Biochemist: The target is bacterial phosphopantetheine adenylyltransferase.

Target sequence: MNHKIVIYPGTFDPMHMGHIDIIERASRIFDEVIIAIAVNIDKNPLFTVEERMDLAIGATSHLKNIKALSTDGLIADFAKTHKACGLIRGLRHVSDFEFEFQMATMNNHLNPDVSTLLMVTSDKYVHINSSMVKNVSKLNGDIAKYVPANVLSALKSKFN

Starting binder sequence: RELEIEITDANGRIYTLTLEFDEDGILQSWKVEVRDEDGNLVEIVKGPRKDEDGNDILLVFYFDEDGEFVVEEIPLN

Predicted starting complex, target first:
């Protein structure tokens, strides 16, 4: 069976170029990439689930094998429902590595049929996270090279 | 800076990952030492973060279908 589906879970509030880097790399390896957007994130998300889904779809419109779906339950159950072979996690900064390897080890014991795929991102995007993107945008900083164009526009609309 | 991580698989194999980072926390190289359940060193695999031309190598770390921990190197060009 050569139709391989992977899930990329996250909050994506908002999506940034570190996320896009991983999605583009995954889209070349796998037949389908499902961006799984968490419904139950922190108490004060900047973007609603619907906004985050729209932004993710717009930001990945240059790719043909991407879906964006929301999930409010266990990601392992979501993966089984969608017949995914793996869950993608990004490795960016040294601070990510120990936690992500331990979580991948735990997942291997709990869900052997759905492997955690730890992907090292481009060094261009190591220091980018959604909180940095939001904070710099709120202070009218230039974030254009760190986010897709649609996300940049959405951030400007939120903080005008 | 060096980070050392030890993990095990379901068959009792022990993996010691040695990861080298620069001052900015960016991965520079990796090494995996594989020991069987008796502690015998059976394999060493290592590689750089970038190829000879300076391009990023896509590194993917995962447990394969047999439950073995692997590092896959995927060229991006």
């Amino acid at each position: 069976m050569n139709h391989k589906i992977v899930i990329y879970p996250g909050t994506f509030d908002p999506m940034h170029m570190g996320h896009i880097d991983i999605i583009e790399r995954a889209s070349r390896i796998f037949d389908e990439v499902i961006i799984a957007i968490a419904v139950n994130i922190d108490k004060n998300p900047l973007f609603t689930v619907e906004e985050r889904m729209d932004l993710a779809i717009g930001a990945t419109s240059h790719l043909k094998n991407i879906k964006a779906l929301s999930t409010d339950g266990l990601i392992a159950d979501f993966a089984k429902t969608h017949k995914a072979c793996g869950l993608i996690r990004g490795l960016r900064h040294v601070s990510d590595f120990e936690f992500e390897f331990q979580m991948a080890t735990m997942n291997n014991h709990l869900n052997p049929d759905v492997s955690t795929l730890l992907m090292v991102t481009s060094d261009k995007y190591v220091h980018i996270n959604s909180s940095m993107v939001k904070n710099v945008s709120k202070l009218n900083g230039d974030i254009a090279k760190y986010v897709p164009a649609n996300v940049l526009s959405a951030l400007k609309s939120k903080f005008n | 800076r060096e980070l050392e991580i030890e993990i095990t698989d379901a068959n009792g194999r022990i993996y010691t990952l040695t990861l080298e980072f620069d001052e900015d926390g960016i991965l520079q190289s990796w090494k995996v030492e594989v020991r069987d359940e008796d502690g015998n060193l059976v394999e060493i695999v290592k590689g750089p973060r970038k190829d000879e031309d300076g391009n990023d190598i896509l590194l993917v770390f995962y447990f394969d279908e047999d439950g073995e921990f692997v590092v896959e190197e995927i060229p991006l060009n």

All structures and outcomes here are computed predictions, with nothing measured in a lab.

What does the first step, D24E/L27F/F69H in the binder, do?

Structural biologist: It is predicted to weaken binding greatly. Originally, the binder's D24 backbone hydrogen-bonds to target H93 and H127, L27 rests against target F97 and V120, and F69 meets target F101. The mutant cannot be placed reliably, so the cause is unclear. The starting design remains the template, the best so far, on which each step builds.

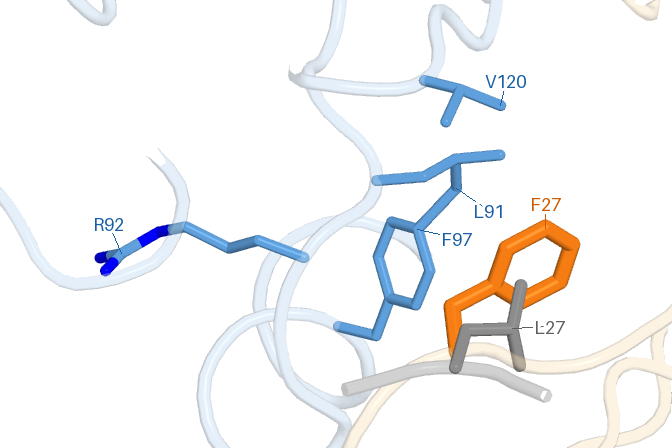
Binder L27F near target L91, R92, F97 and V120, with the old side chain gray, the new orange and target residues blue. Here and below, any dashes link polar atoms that lie close in one sampled model; the discussion ignores those that don't recur across predictions.

Biochemist: What about A10I?

Structural biologist: It is predicted to be neutral. This binder loop alanine has no consistent partner, whereas isoleucine reaches N108 and H109 on a target helix. The added contact brings no evident gain, so the template stays.

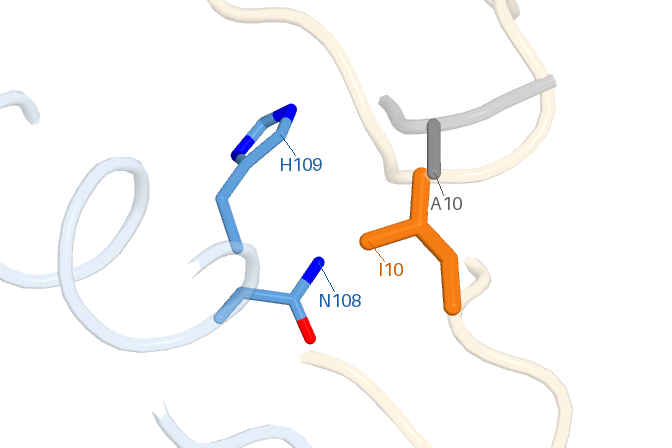
Binder A10I beside target N108 and H109.

Biochemist: And I5Y/L58I/F61I?

Structural biologist: That scores far below the template and is dropped. The original strand residues all touch the target: I5 at F97, E98 and F101, L58 at R25 and M119, and F61 at L91, F101, L118 and V120. Reshaping so much packing may spoil the fit, but there is no dependable model of the mutant complex.

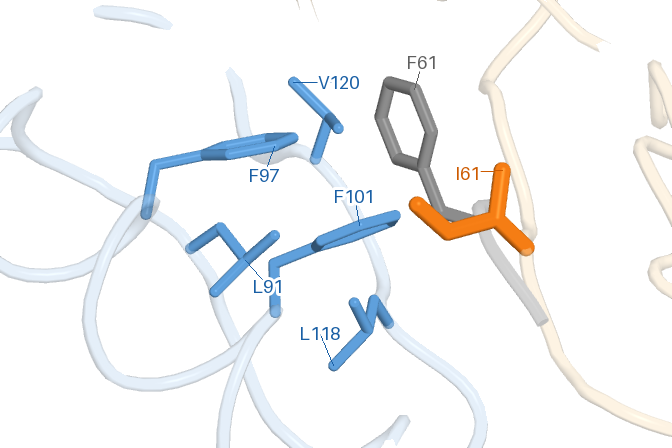
Binder F61I among target L91, F97, F101, L118 and V120.

Biochemist: How does L19F fare?

Structural biologist: It is predicted to strengthen binding. On the binder's second strand, leucine touches only target F97, while phenylalanine reaches F101 too. The larger ring plausibly suits these two aromatic residues, a helical turn apart. Binder I7 also gains target T105, though binder F61 loses packing against target L118 and V120. L19F joins the template.

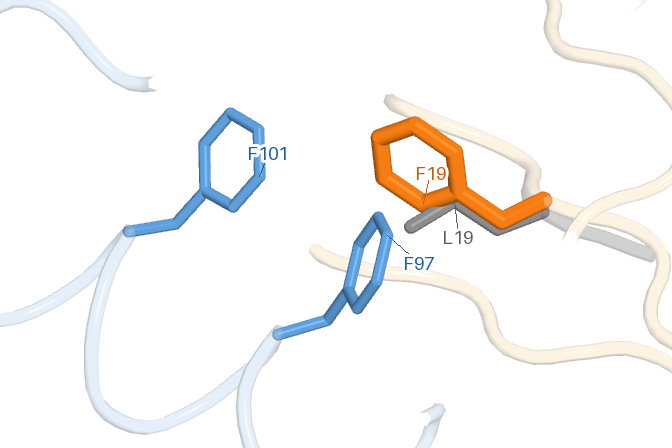
Binder L19F beside target F97 and F101.

Biochemist: What happens with I7Y/V60Y/F61V?

Structural biologist: Predicted affinity is much lower, so the template stands. There, binder I7 meets target T105, V60 meets target M119, and F61 meets target L91 and F101. Two tyrosines might crowd the interface while valine leaves a gap, but the mutant's placement is too uncertain to tell.

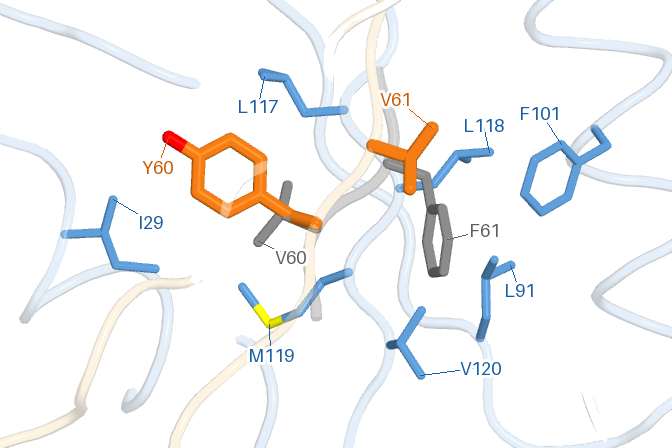
Binder F61V and V60Y with target I29, L91, F101 and L117 through V120.

Biochemist: And L3F/D9H/L59F?

Structural biologist: The combination is predicted to be strongly deleterious and is not kept. Binder L3 only grazes target V94, F97 and E98, as D9 does target H109. Binder L59 both packs against target V120 and pairs with its backbone. No trustworthy arrangement emerges for the mutant, and this step cannot separate the three effects.

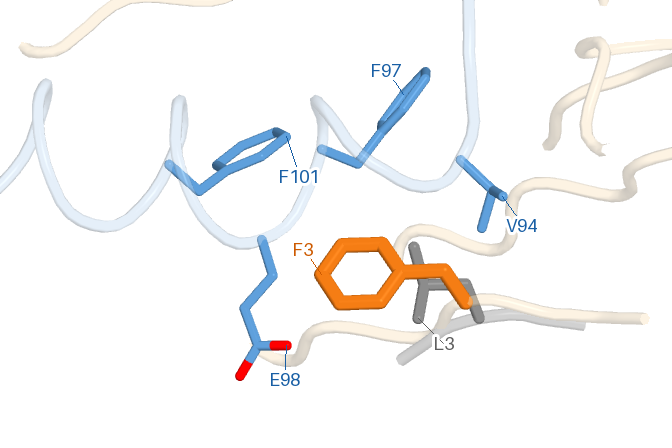
Binder L3F near target V94, F97, E98 and F101.

Biochemist: What does A10I/P48A/V60I do?

Structural biologist: Predicted affinity is higher, and all three enter the template. Binder I10 turns a glancing contact with target N108 and H109 into packing. On the binder's fifth strand, I60 adds target L117 to valine's contact with M119, and binder F61 regains target V120. Position 48 has no stable target contact either way. Fuller hydrophobic coverage may help, but no single mutation can take the credit, and A10I alone is neutral on the starting design.

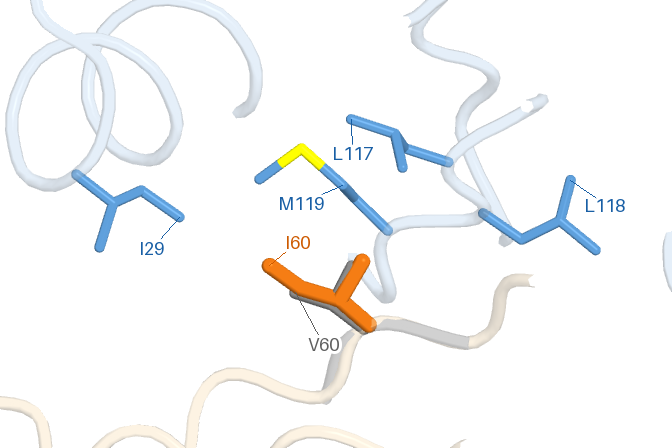
Binder V60I with target I29, L117, L118 and M119.

Biochemist: How about L3E/F19I/Y62F?

Structural biologist: It scores below the template and is set aside. Binder E3 settles against target V94, and F62 keeps tyrosine's contact with target L117. Binder I19 holds target F97 but loses F101. That fits the earlier advantage of a ring at 19, although the other mutations may contribute.

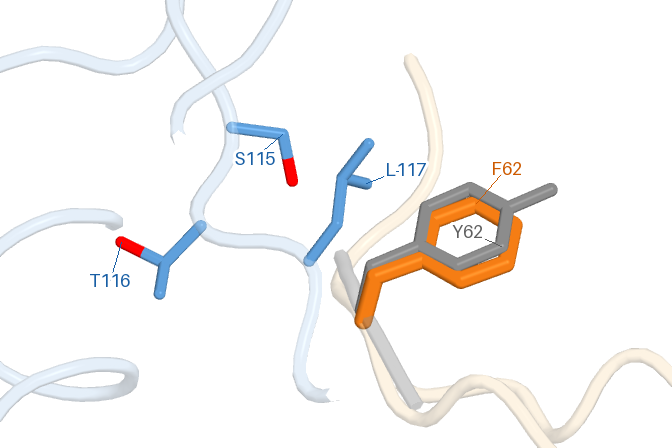
Binder Y62F beside target S115, T116 and L117.

Biochemist: And K31L?

Structural biologist: Predicted affinity is essentially unchanged. Neither side chain at this site on the binder's third strand consistently reaches the target, which probably explains the indifference. The template keeps lysine.

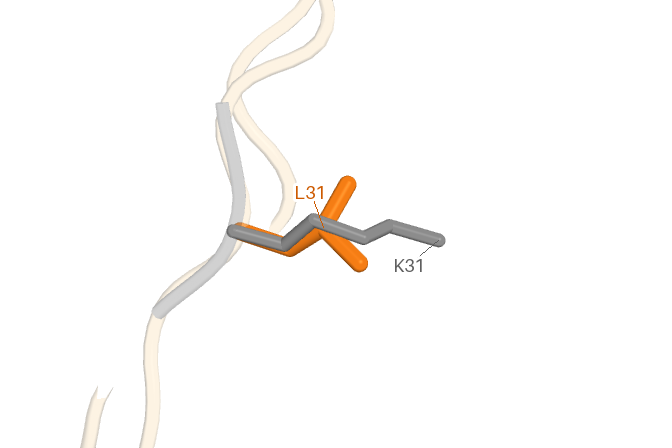
Binder K31L, with no target residue close enough to draw.

Biochemist: What about F61L?

Structural biologist: It is predicted to weaken binding. The binder's leucine preserves the backbone hydrogen bond with target L118 and the packing against F101, but no longer reaches L91. Binder I7 also loses target T105. Being hydrophobic seems insufficient here, as the pocket apparently needs the ring's size. F61 stays.

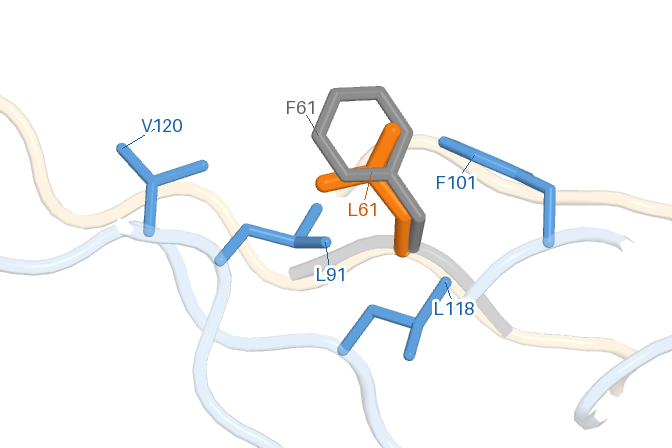
Binder F61L among target L91, F101, L118 and V120.

Biochemist: What does Y62P do?

Structural biologist: It scores far below the template, which is retained. Binder Y62 lies against target L117; proline instead meets target F101, A104 and L118 as the binder shifts. Contacts with target T105, H109 and R25 are lost by binder I7, I10 and L58, respectively. Proline restricts the backbone and lacks an amide hydrogen, so it probably distorts the strand that pairs with the target.

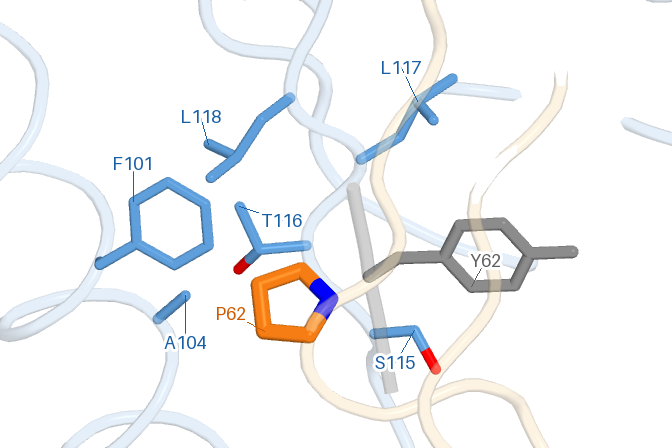
Binder Y62P with target F101, A104 and S115 through L118.

Biochemist: And I10L/L59M/F69A?

Structural biologist: Together they are predicted to weaken binding sharply, so none is kept. Binder L10 and M59 keep their predecessors' partners, but A69, on the sixth strand, loses target F101. Binder F61 also trades packing against target L91 and V120 for L118. Removing the ring at 69 may loosen the aromatic cluster, though that mutation is not isolated.

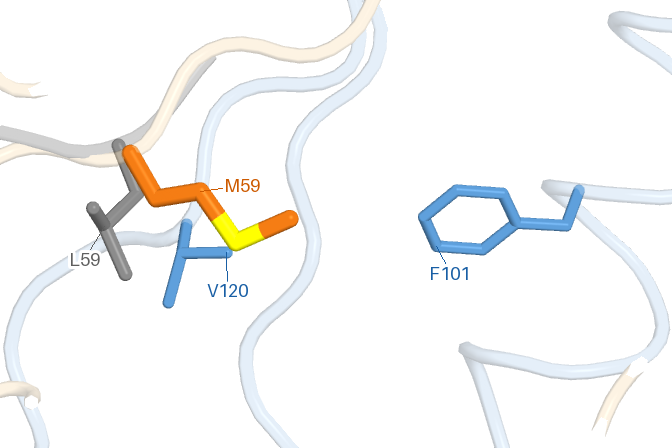
Binder L59M near target F101 and V120.

Biochemist: How does E68R fare?

Structural biologist: It is predicted to be neutral and is not adopted. Neither glutamate nor arginine at this sixth-strand binder position has a lasting target contact, so the charge reversal presumably matters little to the interface.

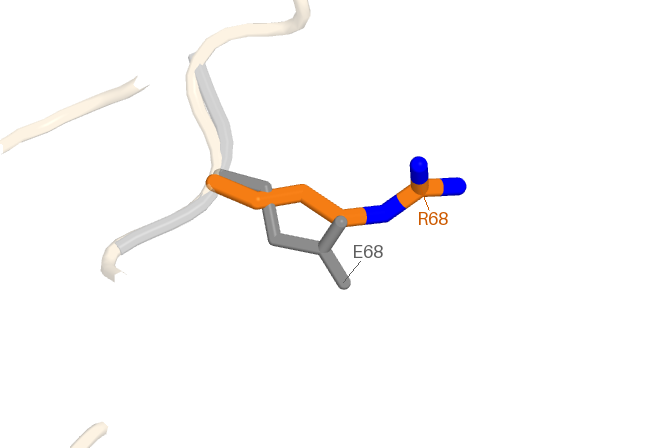
Binder E68R, with no target residue near enough to show.

Biochemist: What about F63R?

Structural biologist: Predicted affinity is far lower. Binder F63 lies against target T105 and N108. Arginine keeps N108 and the backbone hydrogen bond to target S115 but gives up T105, while binder I7 loses target T105 and I10 loses target H109. Although this patch is polar, a flat ring seems to cover it better than a flexible, charged chain. F63 remains.

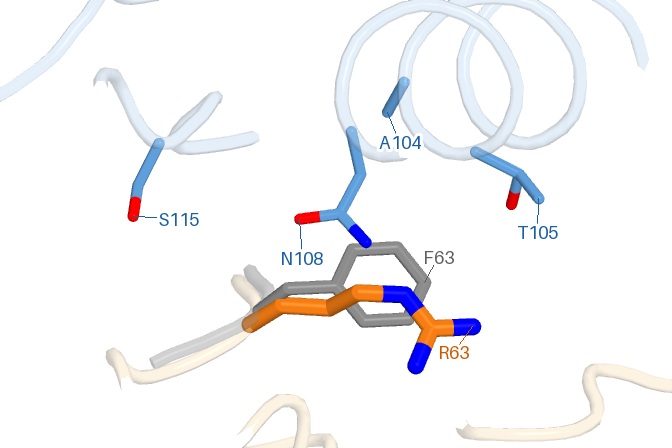
Binder F63R with target A104, T105, N108 and S115.

Biochemist: And G25Q/I26L/F61V?

Structural biologist: That is predicted to be highly deleterious, leaving the template unchanged. In the binder's loop, Q25 hydrogen-bonds to target H93 and touches H93 and V94, but glycine's backbone bond to V94 disappears. Binder L26 keeps target D123 and V126. Binder V61 gains packing with target L118 while losing L91 and V120. That echoes F61L, though the altered loop may share the blame.

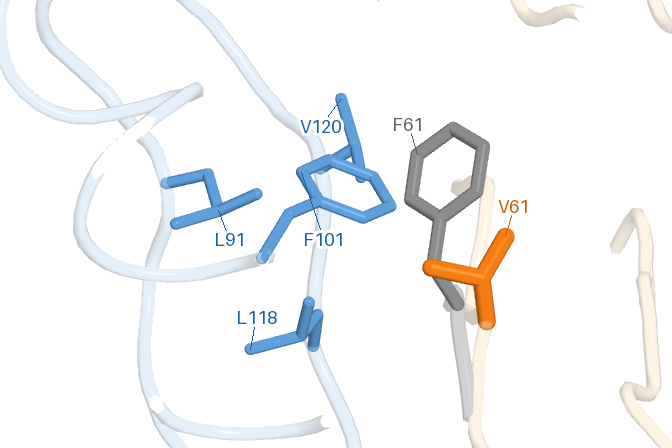
Binder F61V among target L91, F101, L118 and V120.

Biochemist: What happens with I26V?

Structural biologist: It scores about level with the template, which keeps isoleucine. The binder's valine still touches target D123 and V126, and the backbone of binder D24 adds a hydrogen bond to target H127. Isoleucine's extra carbon appears dispensable.

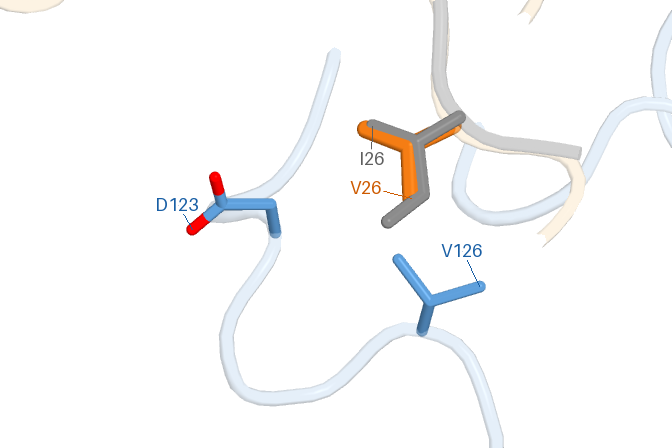
Binder I26V beside target D123 and V126.

Biochemist: How about R49S/F61V/F69K?

Structural biologist: It is predicted to weaken binding severely and is discarded. In the template, binder R49 leans on target V120 and hydrogen-bonds to the T121 backbone, while binder F61 and F69 both meet target F101. Removing two rings and adding a charge there could disrupt the cluster, but the mutant has no reliable placement to confirm it.

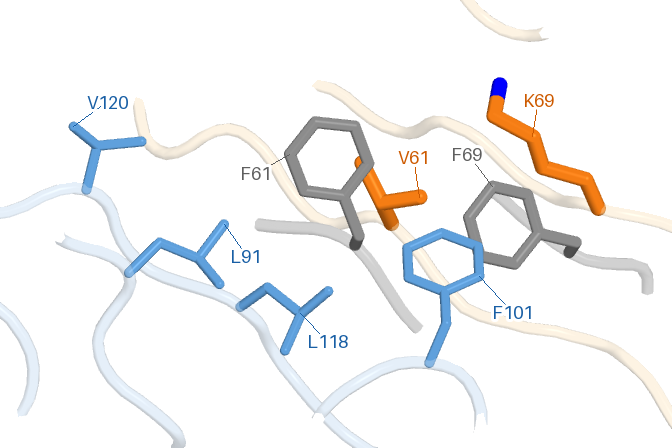
Binder F61V and F69K with target L91, F101, L118 and V120.

Biochemist: And L59F alone?

Structural biologist: Predicted affinity is much lower, so leucine stays. Both binder residues pack against target V120 and pair with its backbone, so the contacts do not explain the drop. This mutation could, however, account for much of the L3F/D9H/L59F result.

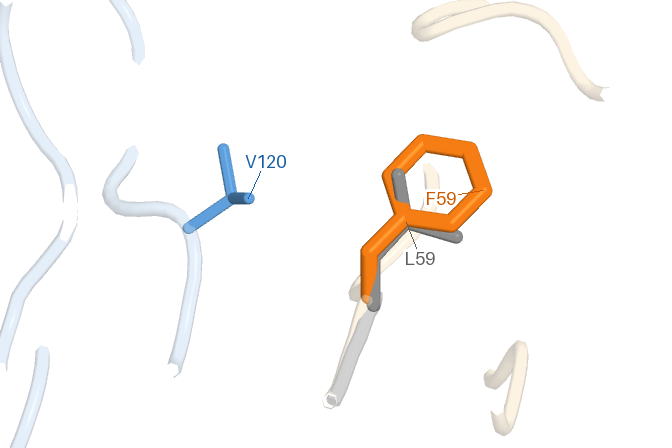
Binder L59F beside target V120.

Biochemist: What does F21V/I60V/L76F do?

Structural biologist: It scores below the template and is not kept. Binder V21 retains target V94 but loses F97, and binder V60 retains target M119 but loses L117. Binder F76 lies against target R25 and R28, which leucine only brushes. That peripheral gain seemingly fails to offset thinner packing on the strands, though the effects are not separated.

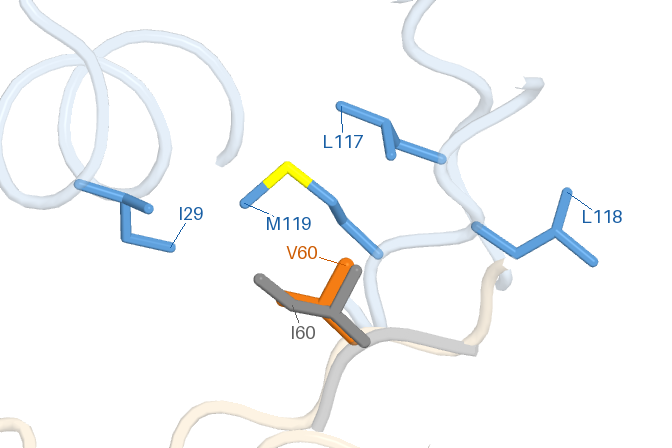
Binder I60V with target I29, L117, L118 and M119.

Biochemist: Which design comes out best overall?

Structural biologist: The one carrying A10I/L19F/P48A/V60I, with higher predicted affinity than the start and a confidently modelled interface.

Its sequence: RELEIEITDINGRIYTLTFEFDEDGILQSWKVEVRDEDGNLVEIVKGARKDEDGNDILLIFYFDEDGEFVVEEIPLN

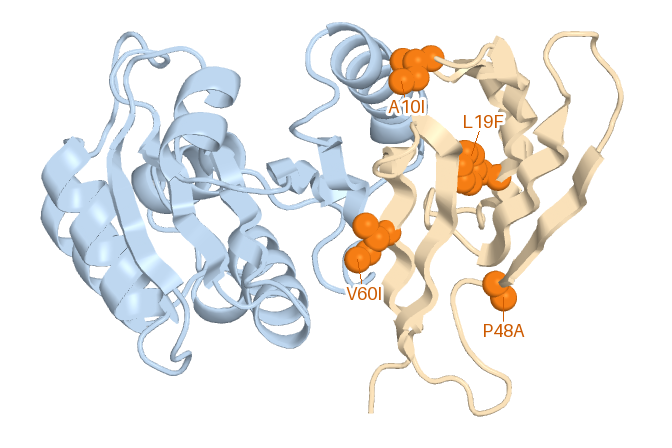
The final complex, with the target pale blue, the binder pale orange and side chains that differ from the start as orange spheres.

Biochemist: So what does this target want from a binder?

Structural biologist: The predictions favor a paired strand surrounded by close hydrophobic packing. The backbones of binder L59 and F61 pair with target V120 and L118, while binder G25 bonds to target V94. Phenylalanines at binder 19, 21, 61 and 69 gather around target F97 and F101, and another at 63 covers target T105 and N108. Single mutations support the rings at 19, 61 and 63; support for those at 21 and 69, and for isoleucine at 10 and 60, comes only from combinations.

They disfavor smaller side chains at binder 61, proline at 62, arginine at 63 and phenylalanine in place of leucine at 59, so added bulk helps only at certain sites. Valine is tolerated at 26, and the mutations at 31 and 68, which lack steady target contacts, leave predicted binding about the same.